# Design review: a helical minibinder against a bacterial periplasmic heavy metal sensor

A lone tryptophan sits among the tyrosines and arginines that line the helical binding site of this target, a bacterial periplasmic heavy metal sensor. The binder was a 73-residue miniprotein with four helices.

Target sequence: MTFAAVSFAILFLLTTMPPARAQNSYSEFERGLQLSDPQRAQVEDIRNRYINDWQNMRRESARKRMELRELSRDPAANAARIGRVQGELRDLDTARHNSYRQYRSEVSRTLNDRQRQQYNTFCDQERRNRMRERSFGTGRHGR

Starting binder sequence: NKALEIMEEIVKELEKKPELFSEFFNPILAVFREVLADPDISEEKKEEFMSKLLSFAKTSNQYDALILAMNTS

The two are predicted to dock like this:
Amino acid sequence: MTFAAVSFAILFLLTTMPPARAQNSYSEFERGLQLSDPQRAQVEDIRNRYINDWQNMRRESARKRMELRELSRDPAANAARIGRVQGELRDLDTARHNSYRQYRSEVSRTLNDRQRQQYNTFCDQERRNRMRERSFGTGRHGR
Amino acid sequence: NKALEIMEEIVKELEKKPELFSEFFNPILAVFREVLADPDISEEKKEEFMSKLLSFAKTSNQYDALILAMNTS
């Protein structure tokens, strides 16, 4: 109880940095799309596939980073293998970006023109907000 | 690990008061991004947090906001 209250106070302190303009705008954005029942079912399937792929790629990347750490104990003996694992990690990073672009494209195809414009406006605003944050604190994003 | 401890507390509070997810969306995602970037946190734990955040996002209709934030930070 007391620790939970203290932890939530720490969360409040962490929020003194300015967020994206209003937390309410996220709720209003998704409610404002007003997906039909068929659209909602399609988008949920698309989201589930994307999340599953995202998790699989993270597990694979983690395994390869562990392999790279082990090989790096003897770089001279393992130089060729290190090069191959580094290439595979770059390929996984490319696949992650492509998976996200495919997700965006699939969602957009389920939307009508009004919904798509709202979706694109939201995504553009979020990208701009993240670029501003990157200008002030690039190490925190880890990307 | 500070990011892990904070994220665990956030999830505990959200289980009690799910409406806080939309109110504190940005700071919650900031902590989650630090969790995702930390090599010392297991992938199983990261997947657990992702599943929990997705369940809160479903209830609050913030799926796409969460997914976008995962990919633009």

At the start, that tryptophan, target W54, lay against binder L36, M50 and M70. Binder helix 3 paired glutamates with target R58 and R59, while helix 4 set I67 among target R47, Y50, I51, Y100 and Y103.

All structures were computed, and every effect on binding reflects a model's assessment of the interface, not a measurement. Each candidate was made from the reference, the best design up to that point, and compared with it.

## Helices 1 and 2 at the target's N-terminus

The first candidate, I6V/E34W, changed residues in binder helices 1 and 2, neither of which had a lasting contact with the target. Predicted affinity was about the same, and the starting design remained the reference. The binder shifted, bringing V6 against target S7, W34 against target F3 and N61 against target E30. The added contacts may have been too peripheral to matter.

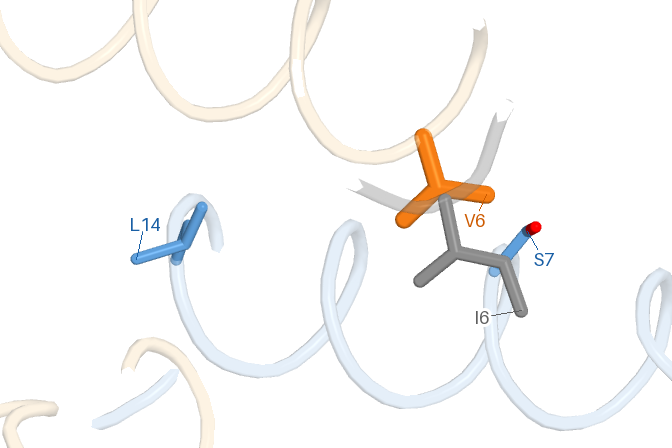
Binder substitution I6V is shown near target S7 and L14, with the old side chain gray, the new one orange and target residues blue. The close-ups each come from a single predicted structure, whose polar contacts are dashed; a bond that most other predictions lack is treated as absent in the text.

## Helix 4 and its flanking loops

N61G/D64E altered helix 4 and the loop leading into it. Binder N61 had grazed target E30 and R40. Binder D64 had formed a salt bridge with target R47, hydrogen-bonded to Y103 and rested on Y119. It also made a backbone hydrogen bond with target E30, whose negative charge lay close to its own. The pair was predicted to strengthen binding and became the reference.

Binder E64 now hydrogen-bonded to both target Y103 and Y119 and reached F122 and C123, though the E30 and R47 contacts were absent from this model. Binder G61 lightly met target Y26, F29 and F122. The longer acid probably reached the tyrosine hydroxyls while escaping repulsion, and glycine may have eased the turn, but their contributions were not separated.

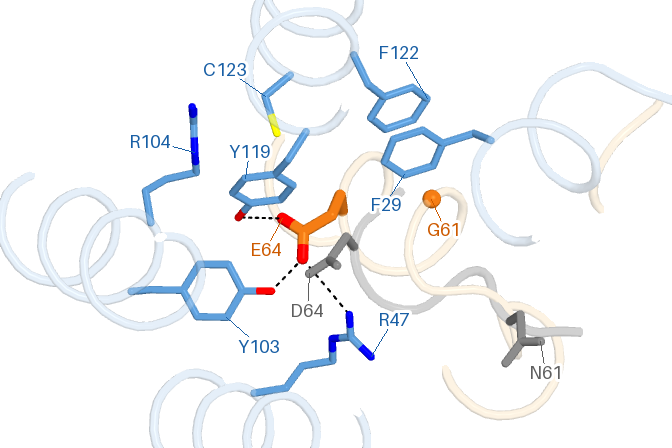
Binder substitutions N61G/D64E are shown with target F29, R47, Y103, Y119, F122 and C123.

L68F/T72S lay further along helix 4 and in the tail. Binder L68 had contacted target Y100, E126, R127 and R130, while T72 only brushed target R96 and R134. The candidate came out level in the prediction and was set aside. F68 kept the leucine's partners except target R130, which S72 picked up, and binder N26 lost its hydrogen bond to that arginine. The larger ring apparently found no additional surface to cover.

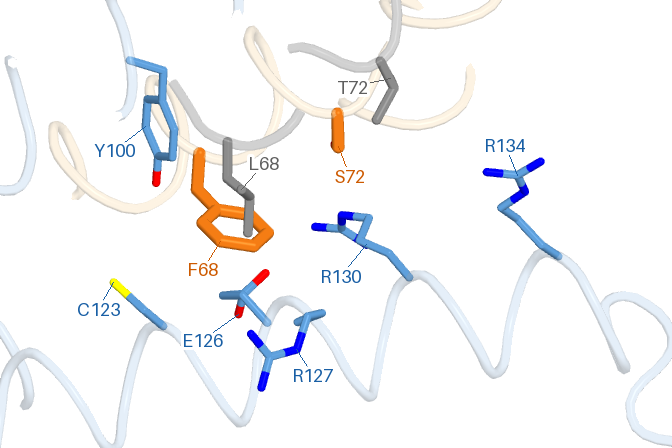
Binder substitutions L68F/T72S appear beside target Y100, E126, R127, R130 and R134.

## The near end of helix 2

E23K reversed the charge of a binder residue that had made glancing contact with target M17 and R21. Predicted binding hardly moved, so the glutamate stayed. K23 settled against target P19, and contacts elsewhere were both gained and lost, suggesting a rearrangement with no net benefit.

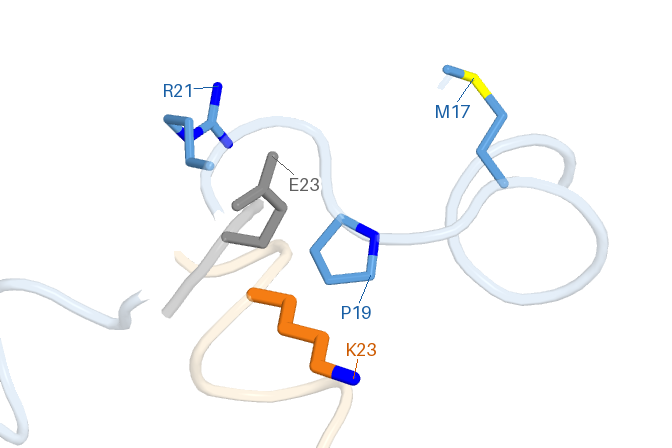
Binder substitution E23K is shown with target M17, P19 and R21.

## The start of helix 4

Y63I replaced a binder tyrosine that had leaned on target R47. It was predicted to boost binding and was carried forward. I63 touched the same arginine, but its neighbours adjusted: binder E64 gained target F29, A65 moved from target E126 to Y26, and L68 traded target R127 for C123. Binder N71 lost a backbone hydrogen bond to target R96. The compact, branched side chain may have let the whole helix seat more comfortably.

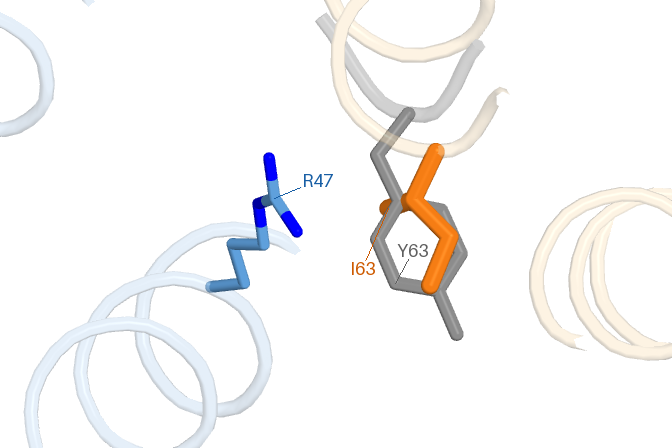
Binder substitution Y63I is shown next to target R47.

## Helices 1 and 2 along the hydrophobic stretch

E23K was tried on the new reference, where binder E23 skimmed target M17 and Q23. Predicted affinity was essentially unchanged, and the substitution was dropped. The lysine made only faint contact with target Q23, so neither charge seemed to have a firm partner.

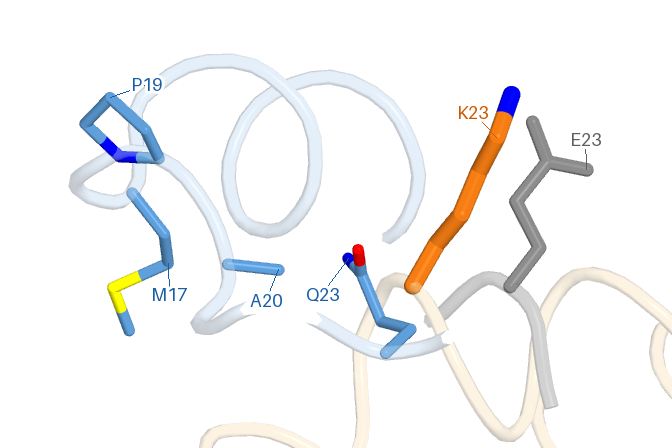
Binder substitution E23K appears near target M17, P19, A20 and Q23.

F24V shrank a binder helix 2 side chain that had rested on target L14 and M17. It was predicted to be harmless but was not adopted. V24 lay against target I10 and L14, while binder N71 exchanged its hydrogen bond to target Y50 for a backbone one to R96. This greasy stretch of the target seemed to accept either size of hydrophobic residue.

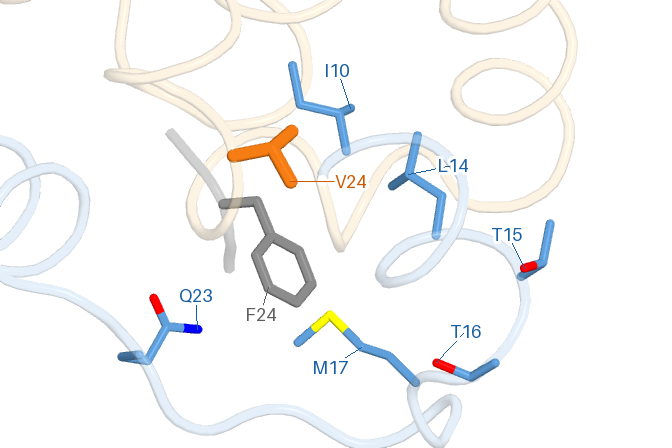
Binder substitution F24V is shown with target I10, L14, T15 and M17.

K2E reversed a charge at the start of binder helix 1, where the lysine had no persistent target partner. The prediction showed no real difference, and the reference stood. E2 merely grazed target A4, probably too far out for its charge to count.

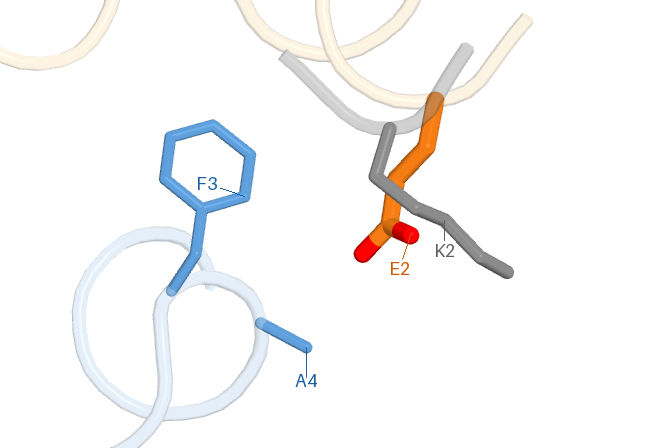
Binder substitution K2E appears beside target F3 and A4.

## Helix 4 against the tyrosines and arginines

L68V shortened a binder side chain that by then contacted target F122, C123 and E126. This candidate came out ahead in the prediction and became the reference. V68 sat against target C123, E126 and R127, binder E64 gained target C123, and binder F25 gained target R130. Phenylalanine here, alongside T72S, had brought no predicted gain. The position plausibly tolerated bulk but allowed a closer approach with less of it.

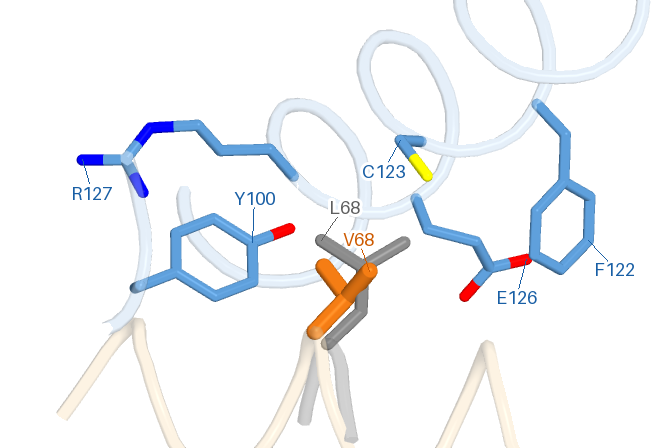
Binder substitution L68V is shown among target Y100, F122, C123, E126 and R127.

I63Y/T72D restored the helix 4 tyrosine and put an acid in the tail. Binder I63 had contacted target R47, and T72 had lain against target R127 and R130. Predicted affinity was lower, and neither substitution was kept. Y63 added target I51 and a backbone hydrogen bond to E30, and D72 formed a salt bridge with target R134, while binder F25 lost target R130. The earlier Y63I result made the returning tyrosine the likelier cause, although the aspartate's own effect remained unknown.

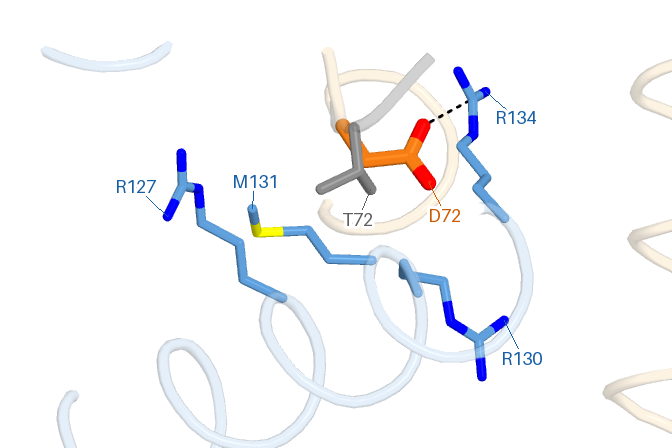
Binder substitution T72D is shown with target R127, R130, M131 and R134.

S60V/E64V placed valines at the end of helix 3 and in helix 4. Binder S60 had only brushed target S27. Binder E64 had by now a salt bridge with target R47, hydrogen bonds to Y103 and Y119, and packing against F29, F122 and C123. The pair was predicted to weaken binding severely and was discarded. The binder could no longer be placed reliably, so no new contacts could be read. Loss of the glutamate's polar network was the most plausible cause, though S60V may have contributed.

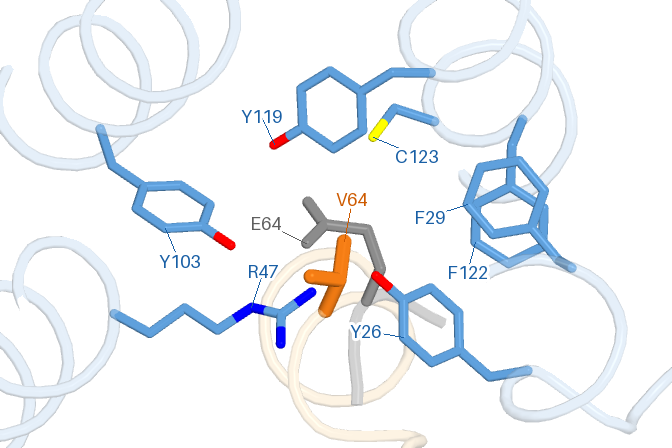
Binder substitution E64V is shown with target F29, R47, Y103, Y119, F122 and C123.

## The rim of helix 2

E23K came up again, with binder E23 now in slight contact with target M17 alone. It finished even with the reference in the prediction and was left out. K23 just reached target Q23, again consistent with a position indifferent to charge.

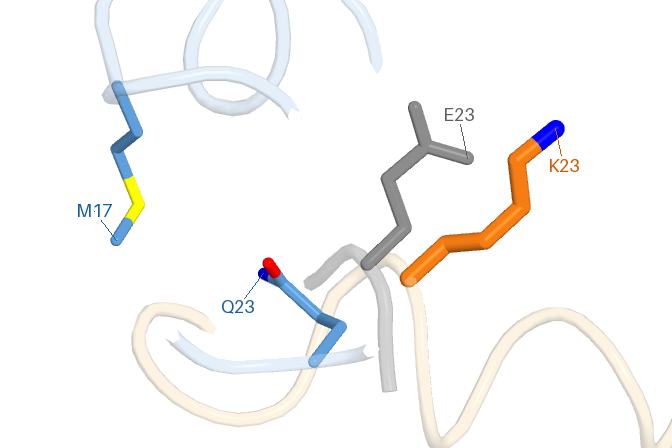
Binder substitution E23K appears with target M17 and Q23.

L20E put a charge where a binder leucine had rested on target L14. Predicted binding stayed about where it was, and the leucine was retained. E20 had no stable partner and the binder shifted, with I6 gaining target I10 and F24 losing target L13. Repacking along the hydrophobic helix may have made up for the lost contact.

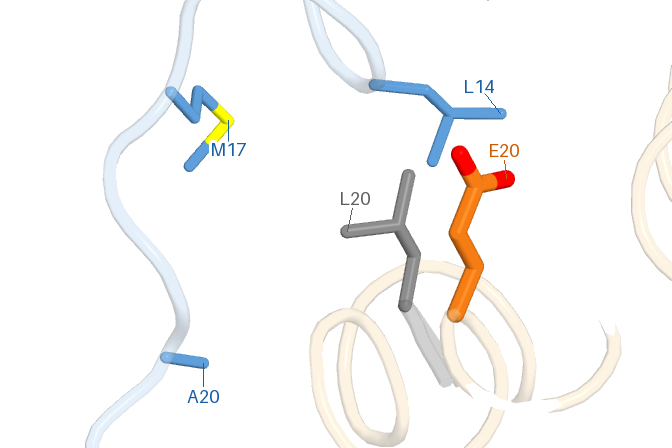
Binder substitution L20E is shown near target L14, M17 and A20.

## Helices 2 and 3 and their connecting loop

E47D shortened a binder helix 3 acid that had formed a salt bridge with target R59. The substitution was predicted to be neutral and was not carried forward. D47 paired with both target R58 and R59. Flexible arginines could probably accommodate either length, and an extra exposed salt bridge often adds little.

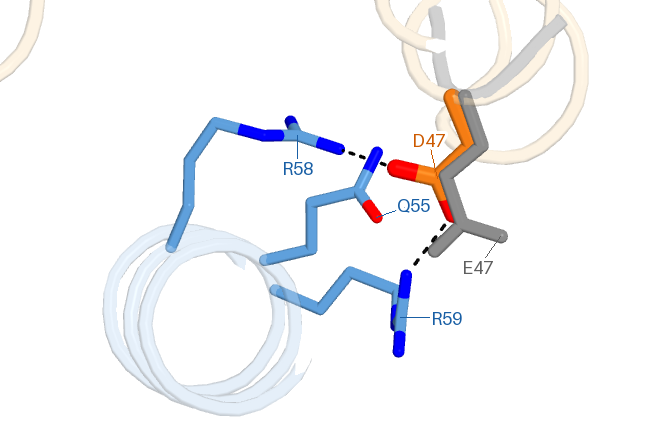
Binder substitution E47D appears beside target Q55, R58 and R59.

V31I/P39T changed helix 2 and the following loop. Binder V31 had skimmed target F3 and S7, and P39 had grazed target R69. Together they were predicted to diminish binding, so the reference stood. I31 pressed more fully on target F3 and S7, T39 had no lasting contact, and binder F25 lost target R130 while I67 gained target I51. Removing proline may have loosened the loop, or isoleucine may have nudged the helix, but neither was tested alone.

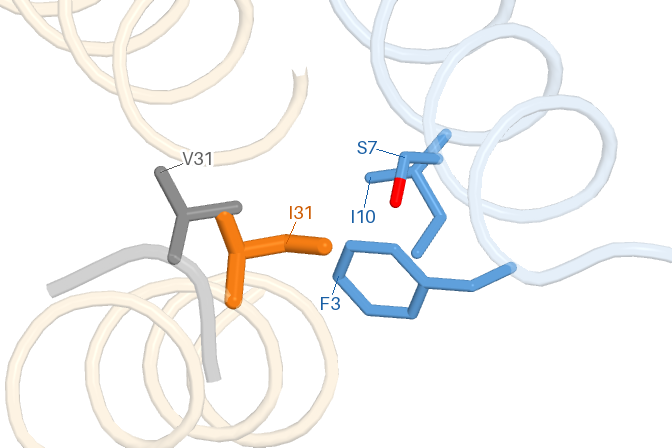
Binder substitution V31I is shown with target F3, S7 and I10.

## Helix 4 near the tryptophan

L66F enlarged a binder residue that had made no regular contact with the target. It was predicted to be helpful and joined the reference. F66 only brushed target W54, too little to explain the result. Further away, binder P39 gained a backbone hydrogen bond to target R69, and binder E43 moved its salt bridge from target R58 to R65. Binder F25 and E47 lost packing on target R130 and R59, respectively. The ring may have acted indirectly, by adjusting how the binder's helices fitted together.

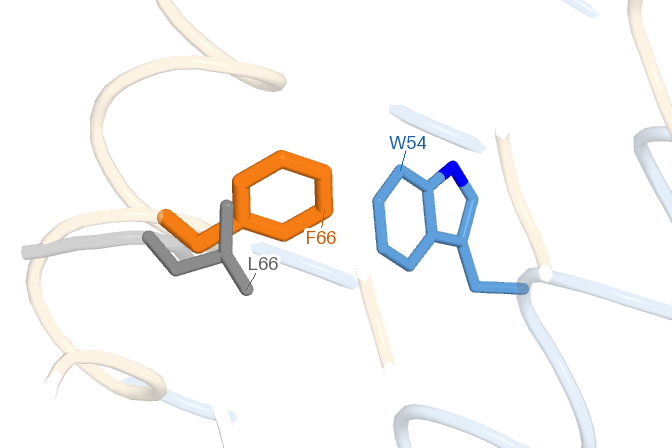
Binder substitution L66F is shown next to target W54.

## Helix 2 beside the target loop

E19K reversed the charge of a binder residue in light contact with target P19 and A20. Predicted affinity was much the same, and the substitution was not taken up. K19 lay against target A22. Binder R33 was no longer close to the like charge of target R130, but binder P39 lost its hydrogen bond to target R69, changes that may have cancelled out.

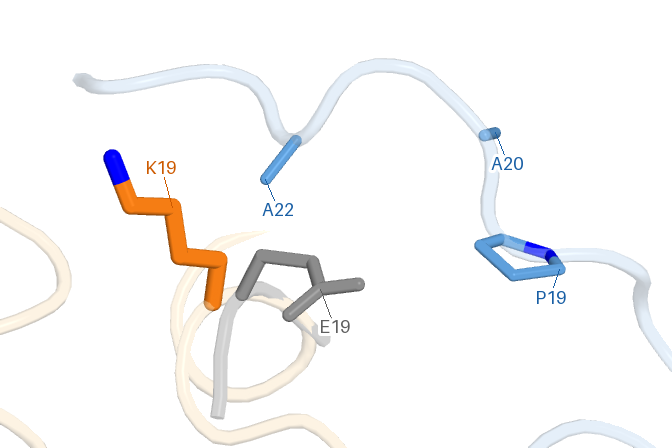
Binder substitution E19K appears near target P19, A20 and A22.

## The whole interface

The best design carried N61G/Y63I/D64E/L66F/V68 in place of the starting residues, the valine coming from L68V. It came out far ahead of the starting design in the prediction, with a confidently modelled interface.

Final binder sequence: NKALEIMEEIVKELEKKPELFSEFFNPILAVFREVLADPDISEEKKEEFMSKLLSFAKTSGQIEAFIVAMNTS

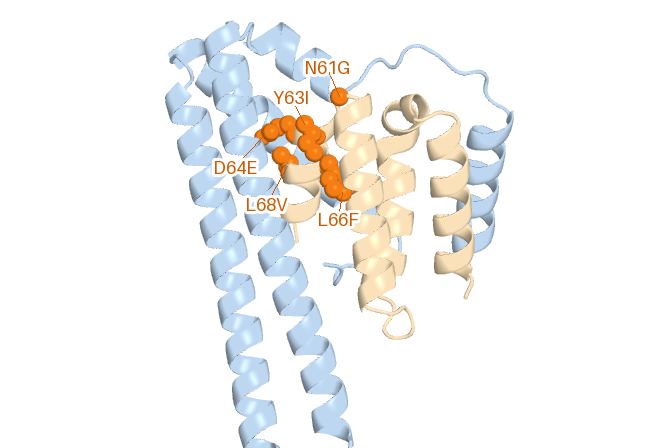
The final complex is shown with the target pale blue, the binder pale orange and the side chains that differ from the start as orange spheres.

The predictions favored refining binder helix 4 and the loop entering it, where every retained substitution lay. At binder position 64 they favored a glutamate, able to bond with target R47, Y103 and Y119. It arrived together with G61, whose backbone hydrogen-bonded to that of target Y26 in the final model. They also favored compact, branched hydrophobic residues at binder positions 63 and 68, and phenylalanine over leucine at 66.

Several other contacts supported the modelled interface but were never varied. Binder I67 sat among the target tyrosines, N71 hydrogen-bonded to target Y50, and binder M50, L54 and M70 covered target W54. Around this centre, acids at binder positions 43 and 47 met target arginines, and hydrophobic residues on helices 1 and 2 lined the target's N-terminal helix.

Charge reversals at binder positions 2, 19 and 23 brought no predicted gain, and added contacts were no guarantee of one. The predictions argued against tyrosine at binder position 63, against V31I/P39T, and most strongly against S60V/E64V, which removed the acid from the target's tyrosine pocket.